Fitting a helical minibinder to a cupin

The target is a cupin from Sulfurifustis variabilis, possibly one domain of a larger protein. The binder's site is mostly loops, with a small stretch of strand surface.

Target sequence: MVSTFRISALLLSGLFSALALAEAQSQERAFALTPDDPALKWGSCPEFMPKGCEIAVLNGDPSQPNADIFFKVPGGSAISRHWHTSPERMVLVSGELGVTYDEQETAILKPGMYAYGPAKLPHKAYCAEGAPCVLFIAFESPVDAVPTESAAKSSQ

The starting binder has 63 residues and meets the site with two helices: NKKEFLKKLEKLEKYLQKQYEKALKEAKKNPEKGEDIIEEFEAMSASHMEFFMMFHGPLLQEQ

Computed backbone of the complex, before any changes:
């Protein structure tokens, strides 16, 4: 009689512990948003980027792998030559963006177009006059942007 | 929130340490390019830290 009660109590405790751990693992929720969502927290860009440049983090930690951002610049902005440690998987949301990767022809991005930027491949861009360019970017590595012609090197 | 800031900083530091070890291995394979490889890592590391402060610096002012 005593042994049967002890076994039953241990089995129930084990099941509850397993269920609690399973529930703790499923905390992430799906969401959807647009670039004009008032909940977006738009921050500034590195100094080499054009005036009025803004970044909003959509998902993940941008200081860790696998973050998503919106990148926004005013119409008429020139984005100087730079590279990223990460590849960039991109969709243009609005505006018209000319992008020139080293030794490649300029690609003209229009809303809905996908672009892939290889890791460490230097490129420049120009947002056409008019509407701002808003670009969705998925990063594999932590978000960065390294200008290729620093003020010190370019002045030499 | 200082605790959250430091936790995120530690994660970035661990990532950068792994990237440094990769850069050293590559520099060893290519001694003639070693200085350029290390300069590229330093530029990447500086950019990651700049973006870290832009994204997470405000946590130092939260409760």
């Amino acid at each position: 009689m005593v042994s049967t009660f002890r076994i039953s109590a241990l089995l129930l405790s084990g099941l509850f512990s397993a269920l609690a751990l399973a529930e703790a693992q499923s905390q992430e929720r799906a969401f959807a948003l647009t670039p004009d969502d008032p909940a977006l927290k738009w921050g500034s860009c590195p100094e080499f980027m054009p005036k009025g440049c803004e970044i909003a983090v959509l998902n993940g930690d941008p200081s860790q792998p696998n973050a998503d951002i919106f990148f926004k610049v005013p119409g008429g902005s020139a984005i100087s030559r730079h590279w990223h440690t990460s590849p960039e998987r991109m969709v243009l949301v609005s505006g018209e963006l000319g992008v020139t990767y080293d030794e490649q022809e300029t690609a003209i991005l229009k809303p809905g177009m996908y672009a892939y930027g290889p890791a460490k491949l230097p490129h420049k861009a120009y947002c056409a006059e008019g509407a701002p360019c808003v670009l969705f970017i998925a990063f594999e590595s932590p978000v960065d942007a390294v200008p290729t012609e620093s003020a010190a090197k370019s002045s030499q | 929130n200082k605790k959250e800031f430091l936790k995120k900083l530690e994660k970035l530091e661990k990532y950068l340490q792994k990237q440094y070890e990769k850069a050293l291995k590559e520099a060893k394979k290519n001694p003639e390019k070693g200085e350029d490889i290390i300069e590229e890592f330093e530029a990447m590391s500086a950019s990651h830290m700049e973006f870290f402060m832009m994204f997470h610096g405000p946590l130092l002012q939260e409760q």

All structures and effects on binding here are computed predictions, not measurements. Each step mutates the running best, which is initially the starting design.

1. Problem: Would F52N be expected to raise or lower binding? Solution: Neither, most likely, so the starting design stays. On binder helix 2, Phe52 rests against the target's Ser63, whereas Asn52 finds no lasting partner. That contact seems dispensable in this design.

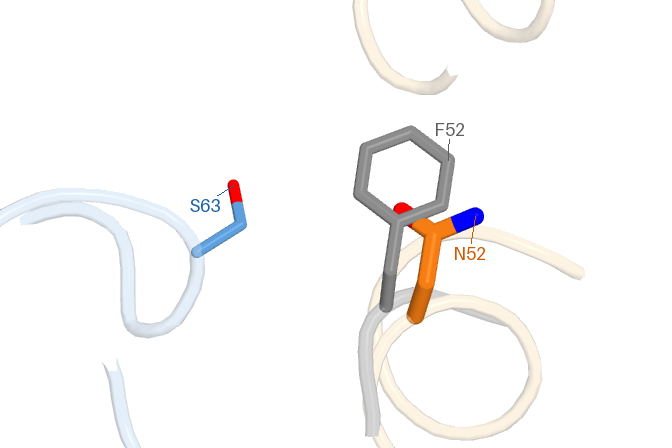
F52N near the target's Ser63, with the old side chain gray, the new one orange and target residues blue. Throughout, dashed lines are the polar contacts of just the one model drawn; the discussion ignores those that don't recur across predictions.

2. Problem: How do K11Q and F55Y together affect predicted binding? Solution: Negligibly, most likely, and neither is kept. On helix 1, Gln11 hydrogen-bonds to the target's Gln64, which Lys11 only grazes. On helix 2, Tyr55 retains Phe55's packing against the target's Ile55, Val57 and Pro62, but trades Val143 for a hydrogen bond to the Ser44 backbone.

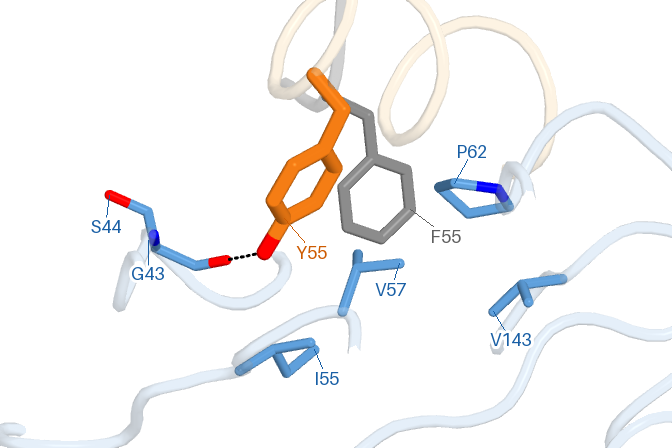
F55Y among the target's Ser44, Ile55, Val57, Pro62 and Val143.

3. Problem: Is the E39D variant expected to bind worse than the running best? Solution: No, it is predicted to bind about the same, and Glu39 stays. Neither acid makes a steady target contact from this helix 2 position, which probably explains why shortening it matters little.

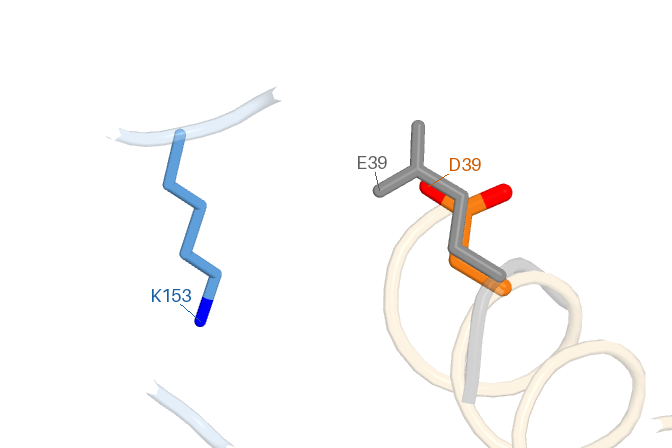
E39D, shown with the target's Lys153.

4. Problem: Is binding preserved with Y15S? Solution: Essentially yes, in the prediction, though the mutation is not kept. Tyr15 on helix 1 leans on the target's Pro142, and the small serine loses touch. Aromatic rings pack well on proline, but this pairing appears to contribute little.

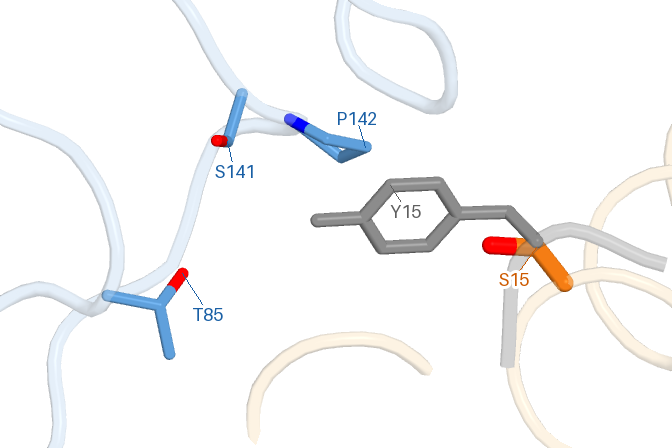
Y15S near the target's Thr85, Ser141 and Pro142.

5. Problem: Does modelled binding go down after M54T? Solution: No, it is predicted to stay level, leaving the running best unchanged. Met54 on helix 2 lies against the target's Cys45 and Pro46, while Thr54 touches Gly43 instead. A long hydrophobic side chain seems unnecessary here.

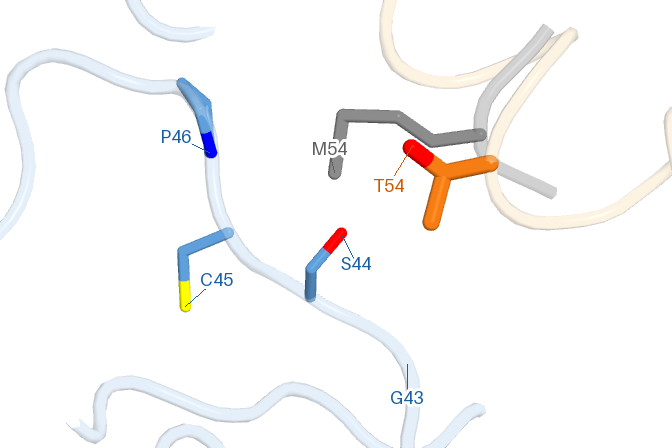
M54T beside the target's Gly43, Ser44, Cys45 and Pro46.

6. Problem: Would M54N with H56Y be expected to raise or lower binding? Solution: Raise it, most likely, and the pair becomes the running best. Asn54 replaces methionine's packing with a contact to the target's Ser44 and a hydrogen bond to the Cys45 backbone. Further along helix 2, His56 hydrogen-bonds to the target's Asp61 and Ser63; Tyr56 keeps the Asp61 bond and packs against Asp61 and Pro62. Either mutation, or both, could be responsible.

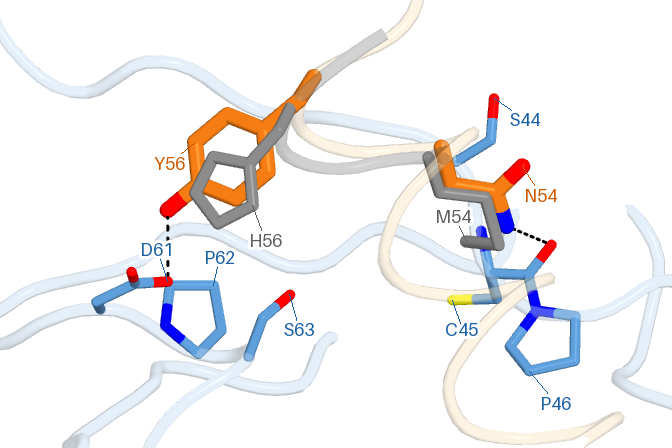
M54N and H56Y with the target's Ser44, Cys45, Asp61 and Pro62.

7. Problem: What is the impact of F51N on binding? Solution: Strongly negative, by prediction, so Phe51 stays. From helix 2, its ring packs against the target's Pro46, Ile55, Val143, Asp144 and Ala145. Asn51 loses Ile55 and merely brushes the rest. A small polar amide probably leaves this largely hydrophobic patch poorly covered.

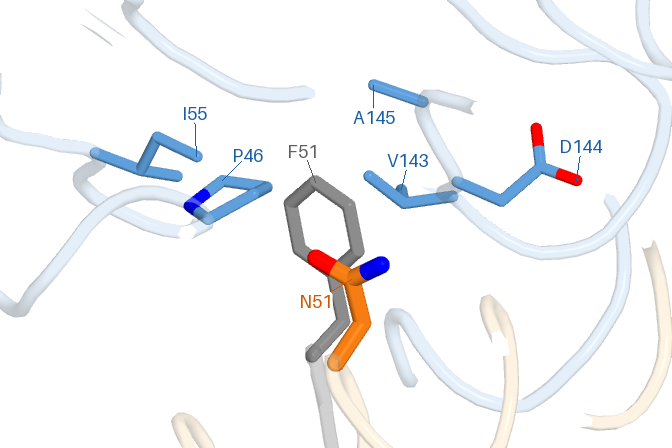
F51N among the target's Pro46, Ile55, Val143, Asp144 and Ala145.

8. Problem: Is the E40W variant predicted to bind worse? Solution: Yes, it is, and the mutation is dropped. Glu40 on helix 2 packs against the target's Trp83 and Lys120, forming a salt bridge with the lysine. Trp40 keeps only the packing on Lys120, suggesting that bulk cannot replace the complementary charge.

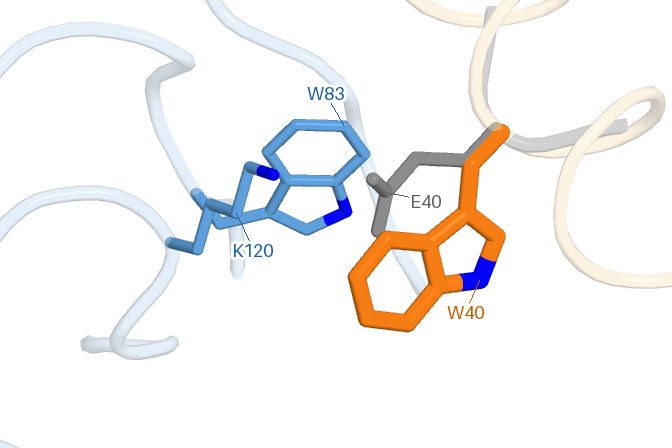
E40W beside the target's Trp83 and Lys120.

9. Problem: Is binding preserved with Y56K? Solution: No, predicted binding falls sharply, and Tyr56 remains. Lys56 makes a salt bridge with the target's Asp61, but gives up tyrosine's hydrogen bond and its packing on Asp61 and Pro62. The ring's fit against this loop seems worth more than an exposed charge pair.

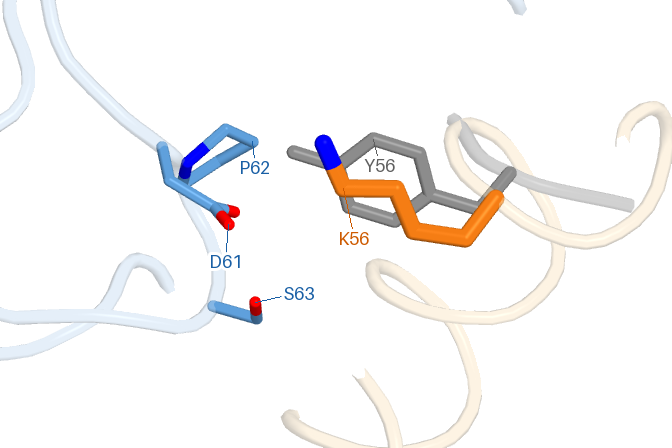
Y56K near the target's Asp61, Pro62 and Ser63.

10. Problem: Does computed binding drop after K11L? Solution: No, it holds level in the model, and Lys11 stays. In the running best, the lysine packs on the target's Gln64 and shares a backbone hydrogen bond with it. Leu11 retains only the bond, so the packing appears optional.

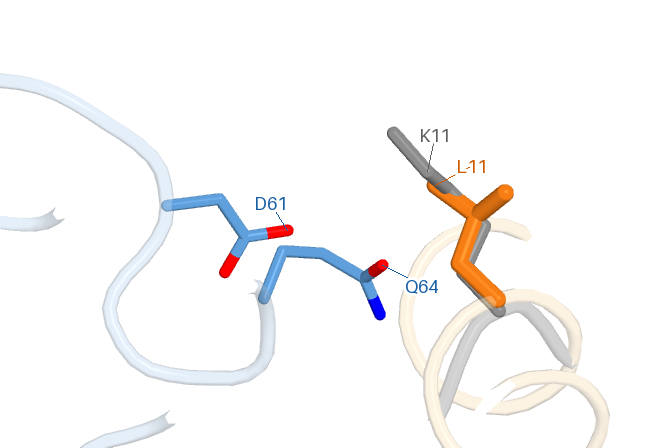
K11L near the target's Asp61 and Gln64.

11. Problem: Is F52M predicted to raise or lower binding? Solution: Lower it greatly, according to the model, so the mutation is discarded. Phe52 now only skims the target's Ser63. The methionine variant cannot be placed on the target with confidence, so its contacts are unknown and the cause is unclear.

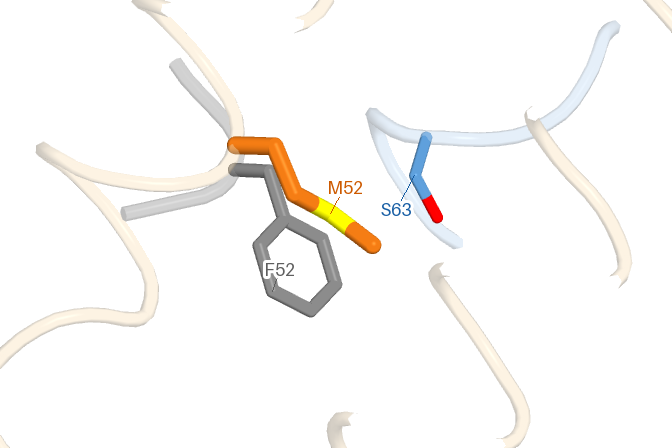
F52M, shown with the target's Ser63.

12. Problem: How does F52V affect predicted binding? Solution: Negatively, most likely, and Phe52 stays. Val52 touches the target's Ser63 more than phenylalanine does, while binder Glu40 loses target Trp83 and binder Glu50 loses target Pro46 and Glu47. The local contact does not explain the outcome, especially as asparagine is tolerated in the starting design.

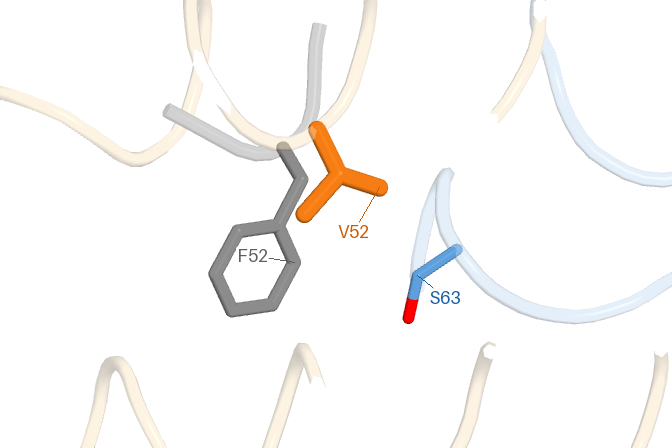
F52V beside the target's Ser63.

13. Problem: Is the K8V variant expected to bind worse? Solution: Yes, by prediction, so Lys8 is retained. From helix 1, the lysine forms a salt bridge with the target's Asp61, while short, uncharged Val8 hardly reaches Asp61 or Ser63. Losing the bridge is a plausible cause, though binder Asn54 also loses its contacts.

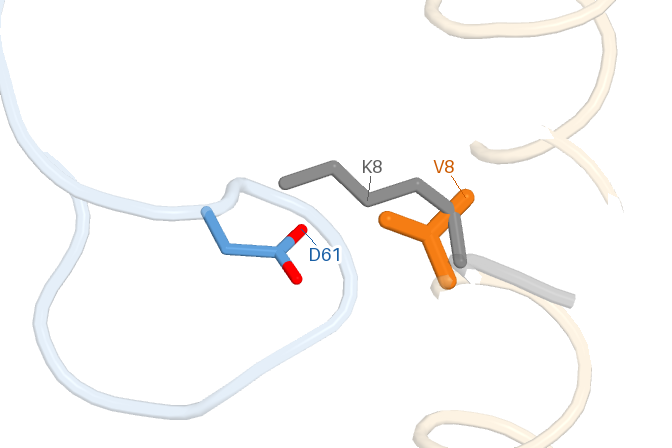
K8V near the target's Asp61.

14. Problem: Is binding preserved with M44Q? Solution: Preserved and improved, the model predicts, making this the running best. Met44 on helix 2 simply packs against the target's Thr85. Gln44 hydrogen-bonds to that threonine and packs on Trp83. An amide of similar length probably suits the threonine's hydroxyl better.

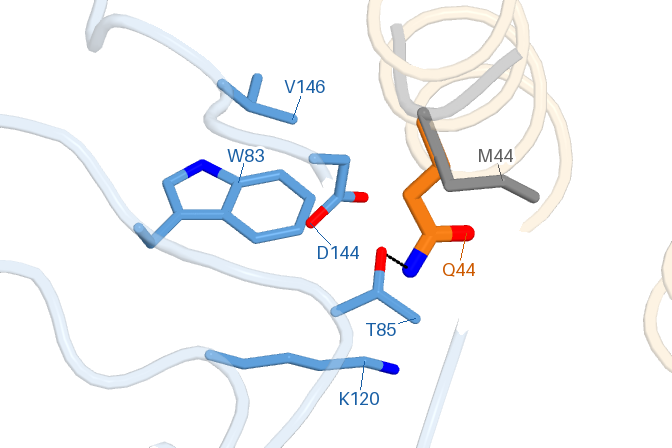
M44Q with the target's Trp83, Thr85, Lys120, Asp144 and Val146.

15. Problem: Does modelled binding go down after E50R? Solution: Yes, it does, and Glu50 stays. This helix 2 glutamate packs on the target's Pro46 and hydrogen-bonds to the Glu47 backbone; Arg50 holds neither. A carboxylate can accept a bond from a backbone NH, which arginine's side chain cannot. The salt bridge from binder Lys8 also disappears and may share the blame.

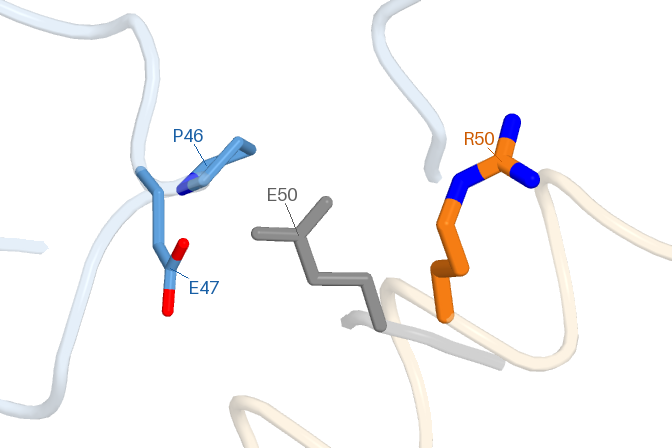
E50R beside the target's Pro46 and Glu47.

16. Problem: Would H48R be expected to raise or lower binding? Solution: Raise it, most likely, and it joins the running best. His48 on helix 2 packs against the target's Pro142 and Asp144 and hydrogen-bonds to the Val143 backbone. Arg48 keeps that packing, reaches Thr85, hydrogen-bonds to Ser141 and the Pro142 backbone instead, and forms a salt bridge with Asp144. Its long, positive side chain seems well matched to this oxygen-rich loop.

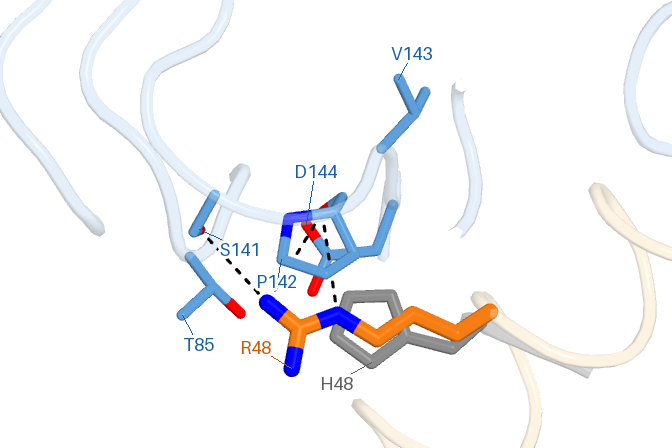
H48R among the target's Thr85, Ser141, Pro142, Val143 and Asp144.

17. Problem: What do E50Q and F51E together do to binding? Solution: They are predicted to weaken it severely, and both are dropped. Gln50 loses glutamate's hold on the target's Pro46 and Glu47. Glu51 still touches Pro46 and Val143, but loses Ile55, Asp144 and Ala145. A charge on this hydrophobic patch is probably costly, in line with F51N, but the mutations' effects cannot be separated.

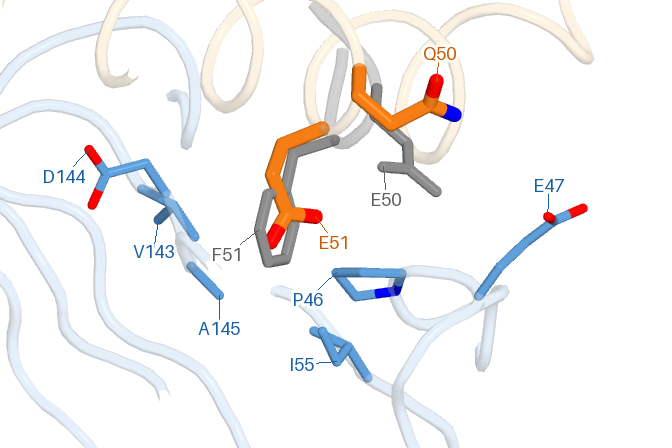
E50Q and F51E with the target's Pro46, Glu47, Ile55, Val143, Asp144 and Ala145.

The best design overall comes from step 16 and carries M44Q, H48R, M54N and H56Y. Its modelled interface is confident, and it is predicted to bind far better than the start.

Final sequence: NKKEFLKKLEKLEKYLQKQYEKALKEAKKNPEKGEDIIEEFEAQSASRMEFFMNFYGPLLQEQ

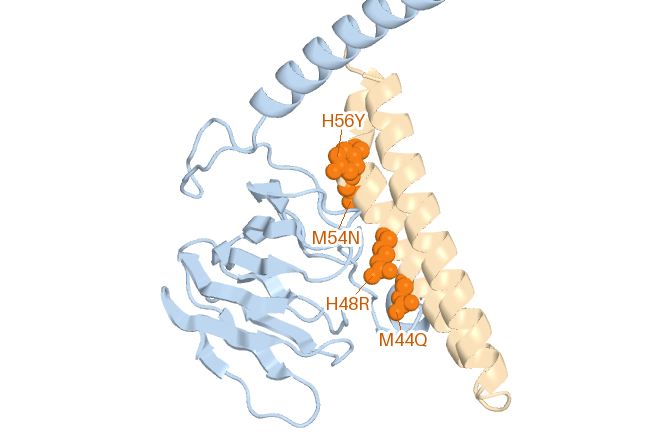
The final complex, with the target pale blue, the binder pale orange and the mutated side chains as orange spheres.

For this target, the predictions favor an aromatic core on helix 2 with well-matched polar residues around it. Binder Phe51 covers the patch around target Pro46, Ile55 and Val143, and binder Tyr56 fits against Asp61 and Pro62. Between them, position 55 takes a ring, with tyrosine tolerated alongside K11Q.

Around that core, the favored binder-to-target pairings are Lys8 with Asp61, Glu40 with Lys120, Gln44 with Thr85, Arg48 with Asp144, and Glu50 with the Glu47 backbone. Asn54 reaches the target's Cys45 backbone, though its own contribution is untested. Binder positions 11, 15 and 39 tolerate the mutations tried.

The predictions argue against polar residues at binder position 51, lysine at 56, and removing or reversing the charges at 8, 40 and 50. They also favor keeping Phe52 over methionine or valine, even though it makes little contact with the target.